Editing an antibody Fv against a bacterial DUF5615 domain-containing protein

Target sequence: MKILLDECTPHILKQRLPGFQITTVQELGWTGIKNGELLARAEKQFDVFITTDKNLRYQQNLSGRKLAIIELPTNEVPIVASLAPAIQDALATINAGDFVEIPLP

Starting Fv: VH: EVQLVQSGAEVKKPGASVKVSCKASGYSFTFPLIHWVRQAPGQGLEWIGGIILLSGRAFYRRKFQGRVTMTADTSTSTVYMELSSLRSEDTAVYYCARGTPFRPRRGDYWGQGTLVTVSS VL: DVQVTQSPSSLSASVGDRVTITCRSSQSLSSPFGVNQLSWYLHKPGKAPQLLIYEASDRASGVPDRFSGSGSGTDFTLTISSLQPEDFATYYCQQHRRLPLTFGQGTKVEIK

Predicted complex (target, then binder):
């Protein structure tokens, strides 16, 4: 399972999700790419995209995509760090083409 | 090479408990979910529940809730399924399996099965 | 719970025959993005189940081209284009859209 973190998704998840293969948009030099192009690139190389962008689902045509999306409720680092167990559970059960919303604690 | 190796066959009396182990070898602790599936004689496949090896969190089919407990030992990469208050209809082959993940890292791994016989 | 029902329950066929098995779900198995979350398994006595097809139409690694899956939403089909001696087994569809995971009742493919 290859995971991509969106630009605003806290990188603390790389430390809090040990054993997962996690890459950031920054590491790929994909910062500032528009969401449509970002998702098109992500689908070619990754299985799961983790984002804090609550509008992504409504702004993009996700029909037919196998890329799964996890939507975080916030980009606040301490809160996202506390959500690591819930994110791990989501990753354990997620399927291709899923959309999963992680609730606030 | 990933392998799931289960404990050996068991013969139990009604009302007893059985604990089946499933050891993962050749693989890291990043199993997303280990499923337990059984097949009774002349019946189809039945999902019992699953457990996340790394966190120890378990999910049970409602039919088995109260009688099944799944646990994990990350130090040995082993999961356990314990079924209590055994009945004759619990006679089955019990499988552990890794679920179907995303296509690029797809591995469909099943244990060899454990026959549990419940007889008076 | 999501129920999946197979048809037929059994069939007799000869080596070289084209075999078609259907699976119907009580609810749509389409993910929010339209990925159909249905798998097909082969099971022989004394062996563990073997995954053939995942996401309705994708062949598992090492599965021969004669196996194909199709369908969407609630109606799915497994096709074996030319039955081989090793294909006599029981076939199960399995949904993984929602917990609990559920299997069809099975289709036994027997030699004619």
């Amino acid at each position: 399972m290859k995971i991509l973190l969106d630009e605003c998704t806290p990188h603390i998840l790389k430390q809090r999700l040990p054993g997962f293969q996690i890459t950031t948009v920054q590491e790929l030099g994909w910062t500032g790419i528009k969401n449509g192009e970002l998702l098109a690139r992500a689908e070619k190389q990754f299985d799961v995209f983790i984002t804090t962008d609550k509008n992504l689902r409504y702004q993009q045509n996700l029909s037919g995509r196998k890329l799964a999306i996890i939507e975080l409720p916030t980009n606040e680092v301490p809160i996202v760090a506390s959500l690591a167990p819930a994110i791990q559970d989501a990753l354990a059960t997620i399927n291709a083409g899923d959309f999963v919303e992680i609730p606030l604690p | 090479e990933v392998q799931l190796v289960q404990s050996g066959a068991e013969v139990k009396k009604p009302g007893a408990s059985v604990k089946v182990s499933c050891k993962a070898s050749g693989y890291s602790f990043t199993f997303p979910l280990i499923h337990w599936v059984r097949q009774a004689p002349g019946q189809g496949l039945e999902w019992i529940g699953g457990i996340i090896l790394l966190s120890g969190r378990a999910f049970y089919r409602r039919k088995f809730q109260g009688r099944v407990t799944m646990t994990a030992d990350t130090s040995t990469s082993t999961v356990y399924m314990e079924l209590s208050s055994l009945r004759s209809e619990d006679t089955a082959v019990y499988y552990c399996a890794r679920g179907t993940p995303f296509r690029p890292r797809r591995g469909d791994y099943w244990g060899q099965g454990t026959l549990v016989t419940v007889s008076s | 719970d999501v129920q999946v029902t197979q048809s037929p329950s059994s069939l007799s066929a000869s080596v070289g025959d084209r075999v078609t098995i259907t699976c119907r779900s009580s609810q749509s198995l389409s993910s929010p993005f339209g990925v159909n979350q249905l798998s097909w398994y082969l099971h022989k006595p004394g062996k563990a189940p073997q995954l053939l097809i995942y996401e309705a139409s994708d062949r598992a690694s090492g599965v021969p081209d004669r196996f194909s899956g199709s369908g969407s939403g609630t109606d799915f089909t497994l096709t074996i284009s030319s039955l081989q001696p090793e294909d006599f087994a029981t076939y199960y569809c399995q949904q993984h859209r929602r917990l609990p995971l559920t299997f069809g009742q099975g289709t036994k493919v027997e030699i004619k």

The site centres on the target's N95–F99 stretch, flanked by a helix bearing Q88, D89, A92 and T93 and by the L62–L67 loop. Nearby, target M1, V48, A68 and I94 form a nonpolar patch beside acidic D47. Binder residues are marked HC (heavy chain) or LC (light chain) and numbered sequentially along each chain.

All structures and outcomes here come from computation, with nothing measured at the bench. Each round builds on, and is compared with, the best design so far.

1. Q: What do LC S31N and LC V35Q, both in CDR-L1, do? A: Computed binding goes down sharply, and the edits are dropped. LC S31 hydrogen-bonds to the backbone of target G97, while LC V35 rests against target A96 and G97. The variant cannot be placed reliably, so its contacts are unknown, but larger amides may fit poorly so close to the target's backbone.

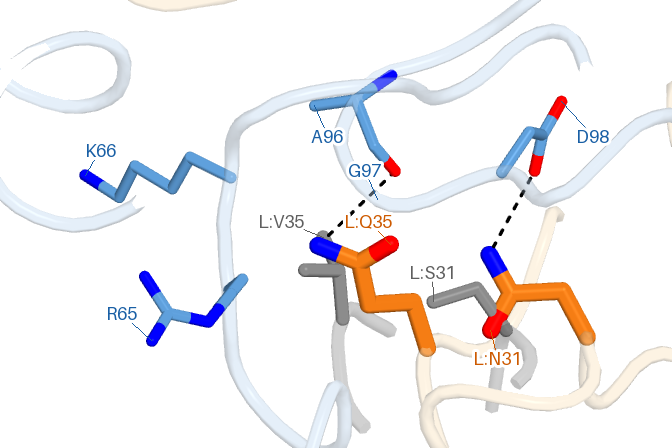
LC S31N and LC V35Q near target K66, A96 and G97, with old side chains gray, new ones orange and target residues blue. Each close-up shows one of several predicted models, with close polar atoms joined by dashes; the description keeps to bonds found in a majority of the models.

2. Q: How does CDR-L1 respond to LC S31Q with LC F33L? A: The pair sends computed binding far down and is discarded. LC F33 lies against target L62, I69, G97 and F99, and its backbone hydrogen-bonds with those of target G64 and G97. No trustworthy structure emerges for the variant. Leucine may cover this surface less well than a ring, or glutamine may crowd target G97.

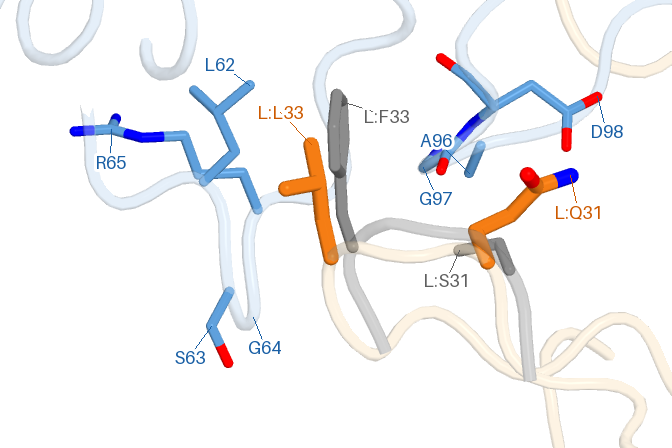
LC S31Q and LC F33L, laid onto the earlier design's pose, near target L62, G64 and G97.

3. Q: What follows from HC F29S in CDR-H1 and LC H96Y in CDR-L3? A: Computed binding goes up, and both edits are carried forward. LC Y96 keeps the backbone hydrogen bond to target N95 and adds packing against it, plausibly through its larger ring. HC R103 also gains a hydrogen bond to the backbone of target E43. HC position 29 has no consistent contact before or after, though it could act indirectly.

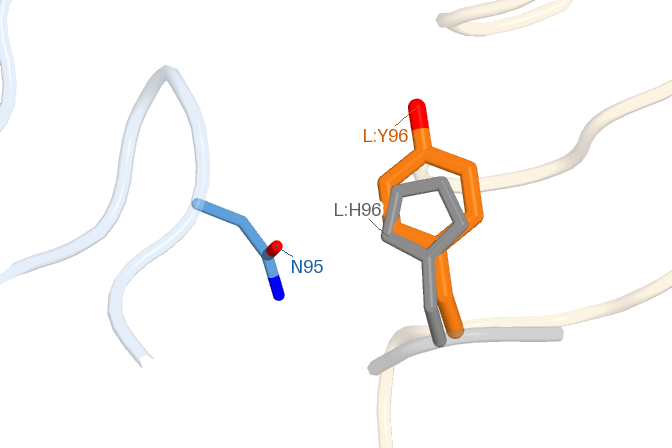
LC H96Y beside target N95.

4. Q: What about HC L33F in CDR-H1 with LC P32L in CDR-L1? A: Together they bring computed binding down, so neither stays. HC L33 sits against target T93, whereas phenylalanine only grazes target A92. LC L32 meets target F99 as proline does, but LC S31 stops packing against target G97, and HC R103 loses its backbone bond to target E43. The added bulk may unsettle neighbouring contacts.

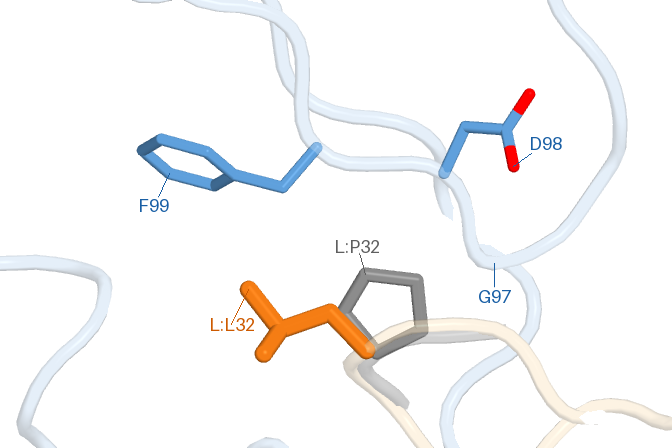
LC P32L near target G97, D98 and F99.

5. Q: How do HC F31W in CDR-H1 and HC R57K in CDR-H2 fare? A: Computed binding falls steeply, and the pair is set aside. HC F31 nestles against target M1, L91 and A92, but tryptophan finds no lasting contact. HC R57 forms a salt bridge with target D89, which the shorter lysine scarcely reaches. Both edits conserve chemical class, yet both lose contacts.

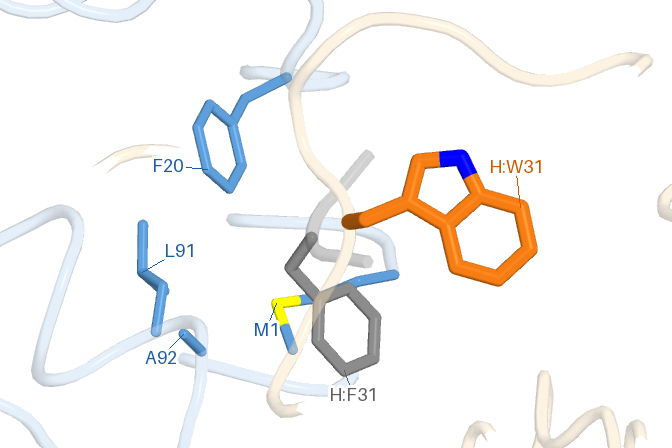
HC F31W near target M1, F20, L91 and A92.

6. Q: What happens with HC F102L in CDR-H3 and LC V35Y in CDR-L1? A: There is a large drop in computed binding, and neither edit is kept. HC F102 reaches target M1, D47, V48, A68 and I94–A96, while LC V35 touches target K66, A96 and G97. Leucine may underfill the nonpolar patch, but the variant's placement is too uncertain to show this.

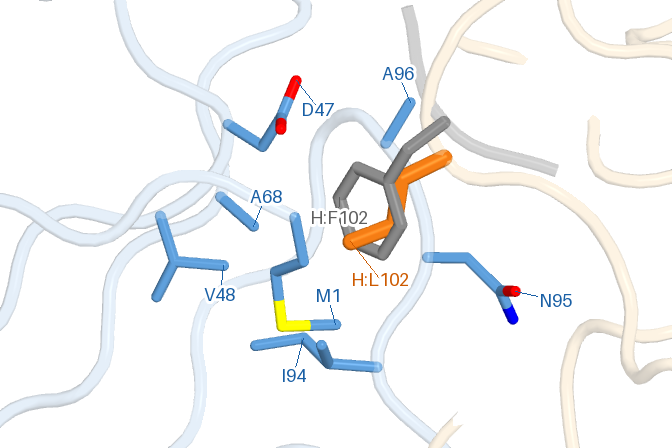
HC F102L among target M1, V48, A68 and I94.

7. Q: And if LC V35Y comes with HC R103S in CDR-H3? A: Computed binding goes down, leaving the best design so far unchanged. Serine gives up the salt bridge and backbone hydrogen bond that HC R103 makes with target E43. LC Y35 hydrogen-bonds to the backbones of target G64 and R65, but the binder shifts: HC F102 leaves target V48, and LC Q37 loses its bond to target A96. The new contacts apparently do not repay the losses.

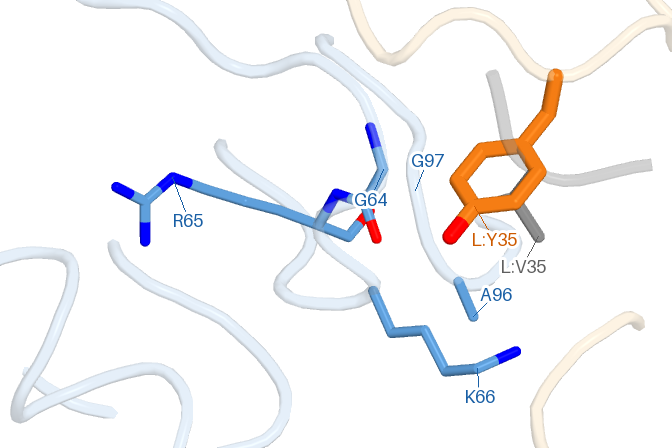
LC V35Y near target G64, R65, K66 and G97.

8. Q: What does HC F31W do alongside HC F59L in CDR-H2? A: Computed binding holds about level, and the edits are not adopted. This time HC W31 hydrogen-bonds to the backbone of target P18 and leans on target F20 and Q88, while HC position 59 loses its contact with target T93. Gain and loss may cancel. This casts suspicion on HC R57K in round 5, without isolating it.

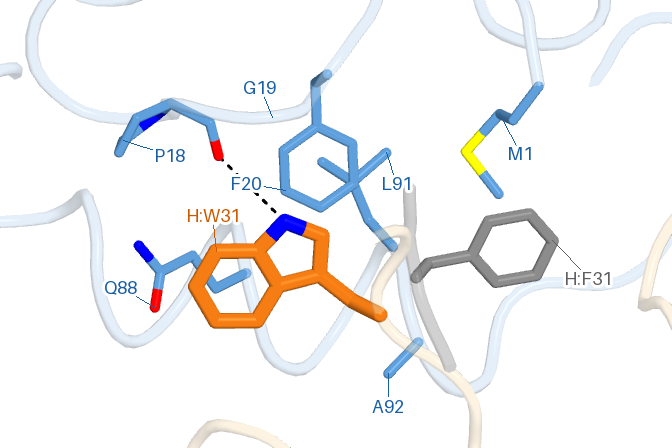
HC F31W near target P18, F20 and Q88.

9. Q: What is the effect of HC R57S with LC E55R in CDR-L2? A: Computed binding goes down a long way, and both are rejected. The edits remove the salt bridges from HC R57 to target D89 and from LC E55 to target K66. The new arrangement is unresolved, but an arginine facing that lysine would be expected to repel it.

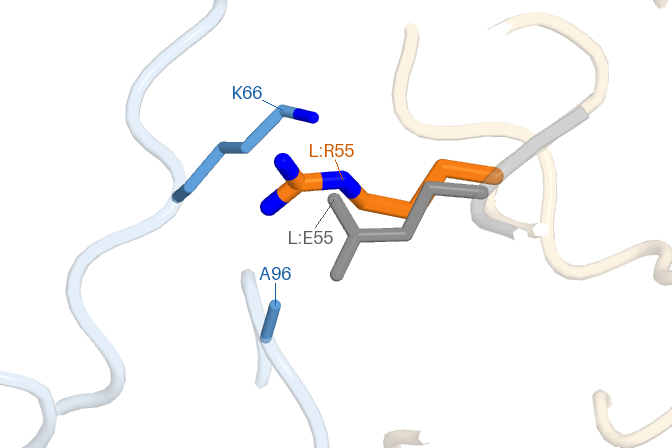
LC E55R, laid onto the earlier design's pose, near target K66 and A96.

10. Q: Where do LC F33T and LC V35Q take the design? A: They take computed binding far down and are dropped. The original residues together span the target's L62–K66 and A96–F99 stretches. There is no dependable pose to inspect, but more polar side chains probably suit this surface poorly, and threonine lacks the ring's reach.

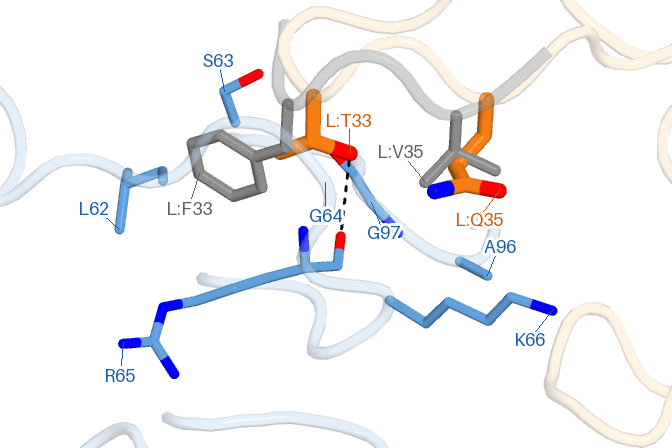
LC F33T and LC V35Q near target L62, G64, K66 and G97.

11. Q: What comes of HC P101K and HC P104D in CDR-H3? A: Computed binding rises, and both join the best design so far. Neither proline touches the target consistently, nor does HC D104, and HC K101 only brushes target A92–N95. These contacts do not explain the gain. Replacing rigid prolines may let the intervening HC F102 and HC R103 settle better.

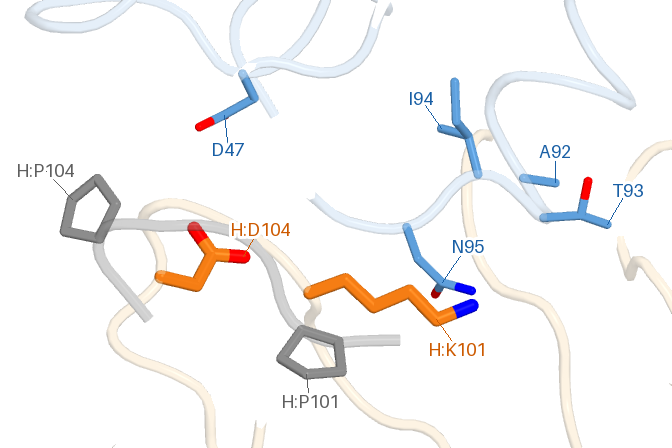
HC P101K and HC P104D near target D47 and A92–N95.

12. Q: How does the design take HC L33Q with HC R103Y? A: Computed binding goes down heavily, so the edits are discarded. By now HC R103 hydrogen-bonds to the backbone of target E43–F46 and forms a salt bridge with target D47; tyrosine instead rests on target M1. HC Q33 gains packing and a backbone hydrogen bond at target A92, where leucine makes only glancing contact. Losing arginine's charge and hydrogen-bond donors likely outweighs that gain.

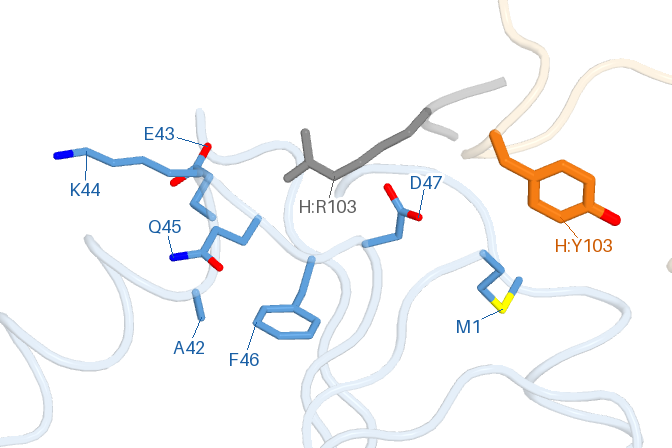
HC R103Y near target M1 and E43–D47.

13. Q: What do LC F33I and LC Q37S do in CDR-L1? A: They push computed binding down sharply and are not retained. LC I33 touches target R65 and G97 but misses target L62, I69 and F99. LC Q37 hydrogen-bonds to target D98 and the A96 backbone, whereas serine merely skims target N95. Both replacements seem too short for the original partners.

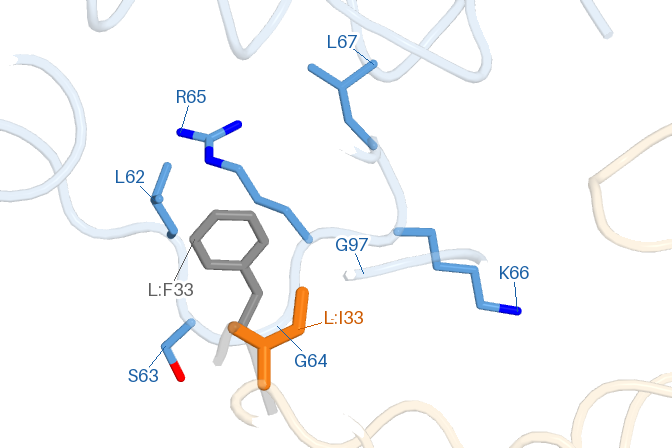
LC F33I near target L62, G64, R65 and G97.

14. Q: What results from HC S55L in CDR-H2 with LC Y96A? A: Computed binding goes down, and the round 11 design stands. Leucine trades the hydrogen bond between HC S55 and target D89 for packing against target Q88, while HC I52 and HC L54 lose contacts with that helix. LC A96 keeps the backbone bond to target N95 but loses the packing, consistent with a useful role for the ring.

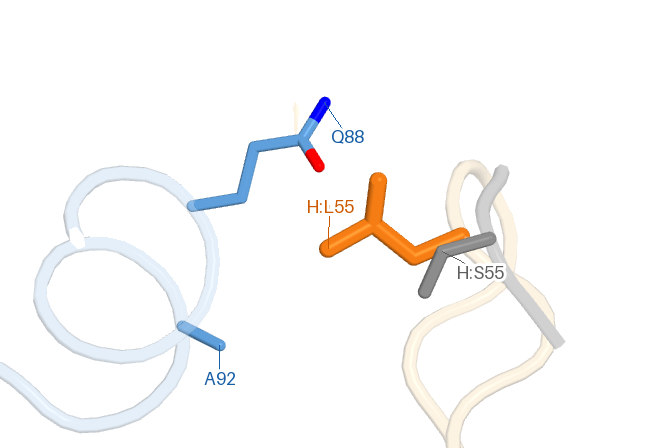
HC S55L near target Q88 and A92, with the old binder laid onto the new pose.

15. Q: What about HC A58T in CDR-H2 and LC L99F in CDR-L3? A: With these, computed binding goes up, and both are kept. LC L99 has no regular partner, whereas phenylalanine reaches target T93. HC position 58 makes no stable contact in either form. Extra packing against the helix is the likelier cause, though the edits are not tested separately.

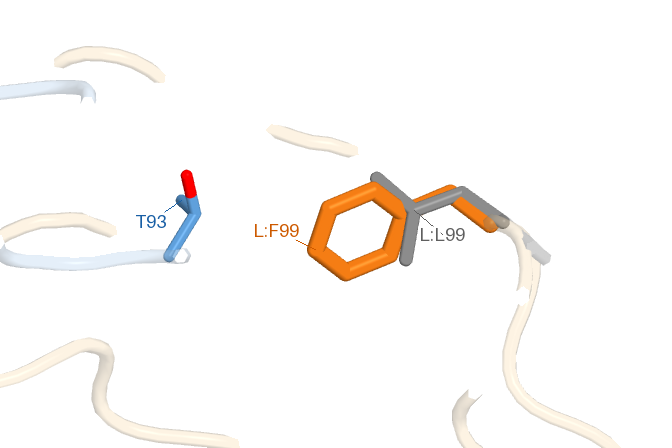
LC L99F beside target T93.

16. Q: How do HC T30I in CDR-H1 and LC Y96T fare? A: Computed binding moves down, and neither is adopted. HC I30 turns a faint touch on target G19 into packing against target G19 and F20. LC T96, like alanine, retains only the backbone bond to target N95. Meanwhile HC F102 loses target A68, I94 and N95, and HC R103 approaches the like-charged target K66. These costs appear to exceed the peripheral gain.

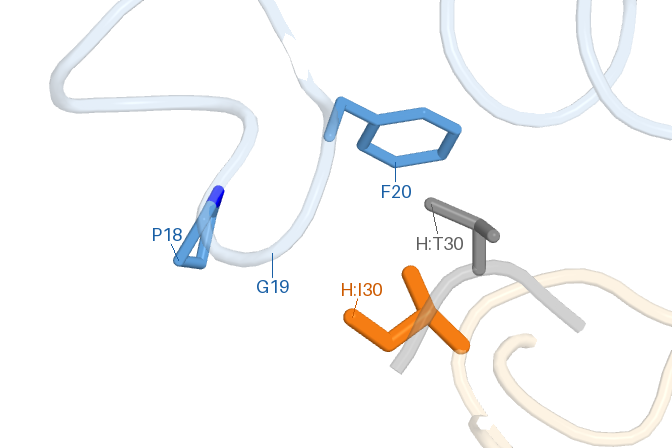
HC T30I near target P18, G19 and F20.

The best design overall comes from round 15 and carries HC F29S, A58T, P101K and P104D with LC H96Y and L99F. Its computed binding is far above that of the start, and its interface is predicted with moderate confidence.

Final Fv: VH: EVQLVQSGAEVKKPGASVKVSCKASGYSSTFPLIHWVRQAPGQGLEWIGGIILLSGRTFYRRKFQGRVTMTADTSTSTVYMELSSLRSEDTAVYYCARGTKFRDRRGDYWGQGTLVTVSS VL: DVQVTQSPSSLSASVGDRVTITCRSSQSLSSPFGVNQLSWYLHKPGKAPQLLIYEASDRASGVPDRFSGSGSGTDFTLTISSLQPEDFATYYCQQYRRFPLTFGQGTKVEIK

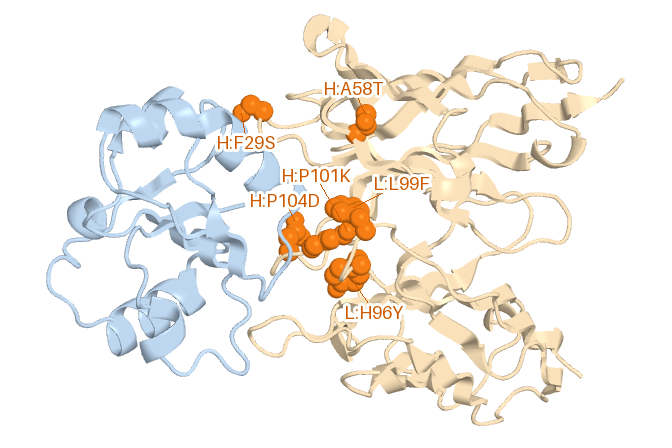
The whole final complex, with the target pale blue, the binder pale orange and side chains that differ from the start as orange spheres.

What does this target want from a binder? The predictions favor aromatic rings at the main packing sites: HC F102 on the patch around target V48 and I94, and LC F33 against target L62, I69 and F99. They also favor LC Y96 against target N95 and LC F99 against target T93. Compact LC S31 and LC V35 suit the close approach to target G97, while LC Q37 has the length to hydrogen-bond with target A96 and D98.

Around these, the favored designs match charges: HC R103 with target D47, LC E55 and LC D58 with target K66, and LC R97 with target D98. On the helix, nonpolar HC I52, L54 and F59 supply packing, and the hydroxyl-bearing HC S55 bonds to target D89. Both variants that replace HC R57 fare much worse, although its salt bridge is absent from the final model.

Because the edits come in pairs, each preference is an inference. The predictions favor keeping the established contacts and editing nearby positions that have few, such as the CDR-H3 prolines. They argue against shrinking the aromatic residues, enlarging the compact CDR-L1 residues, removing HC R103 or facing target K66 with a positive charge.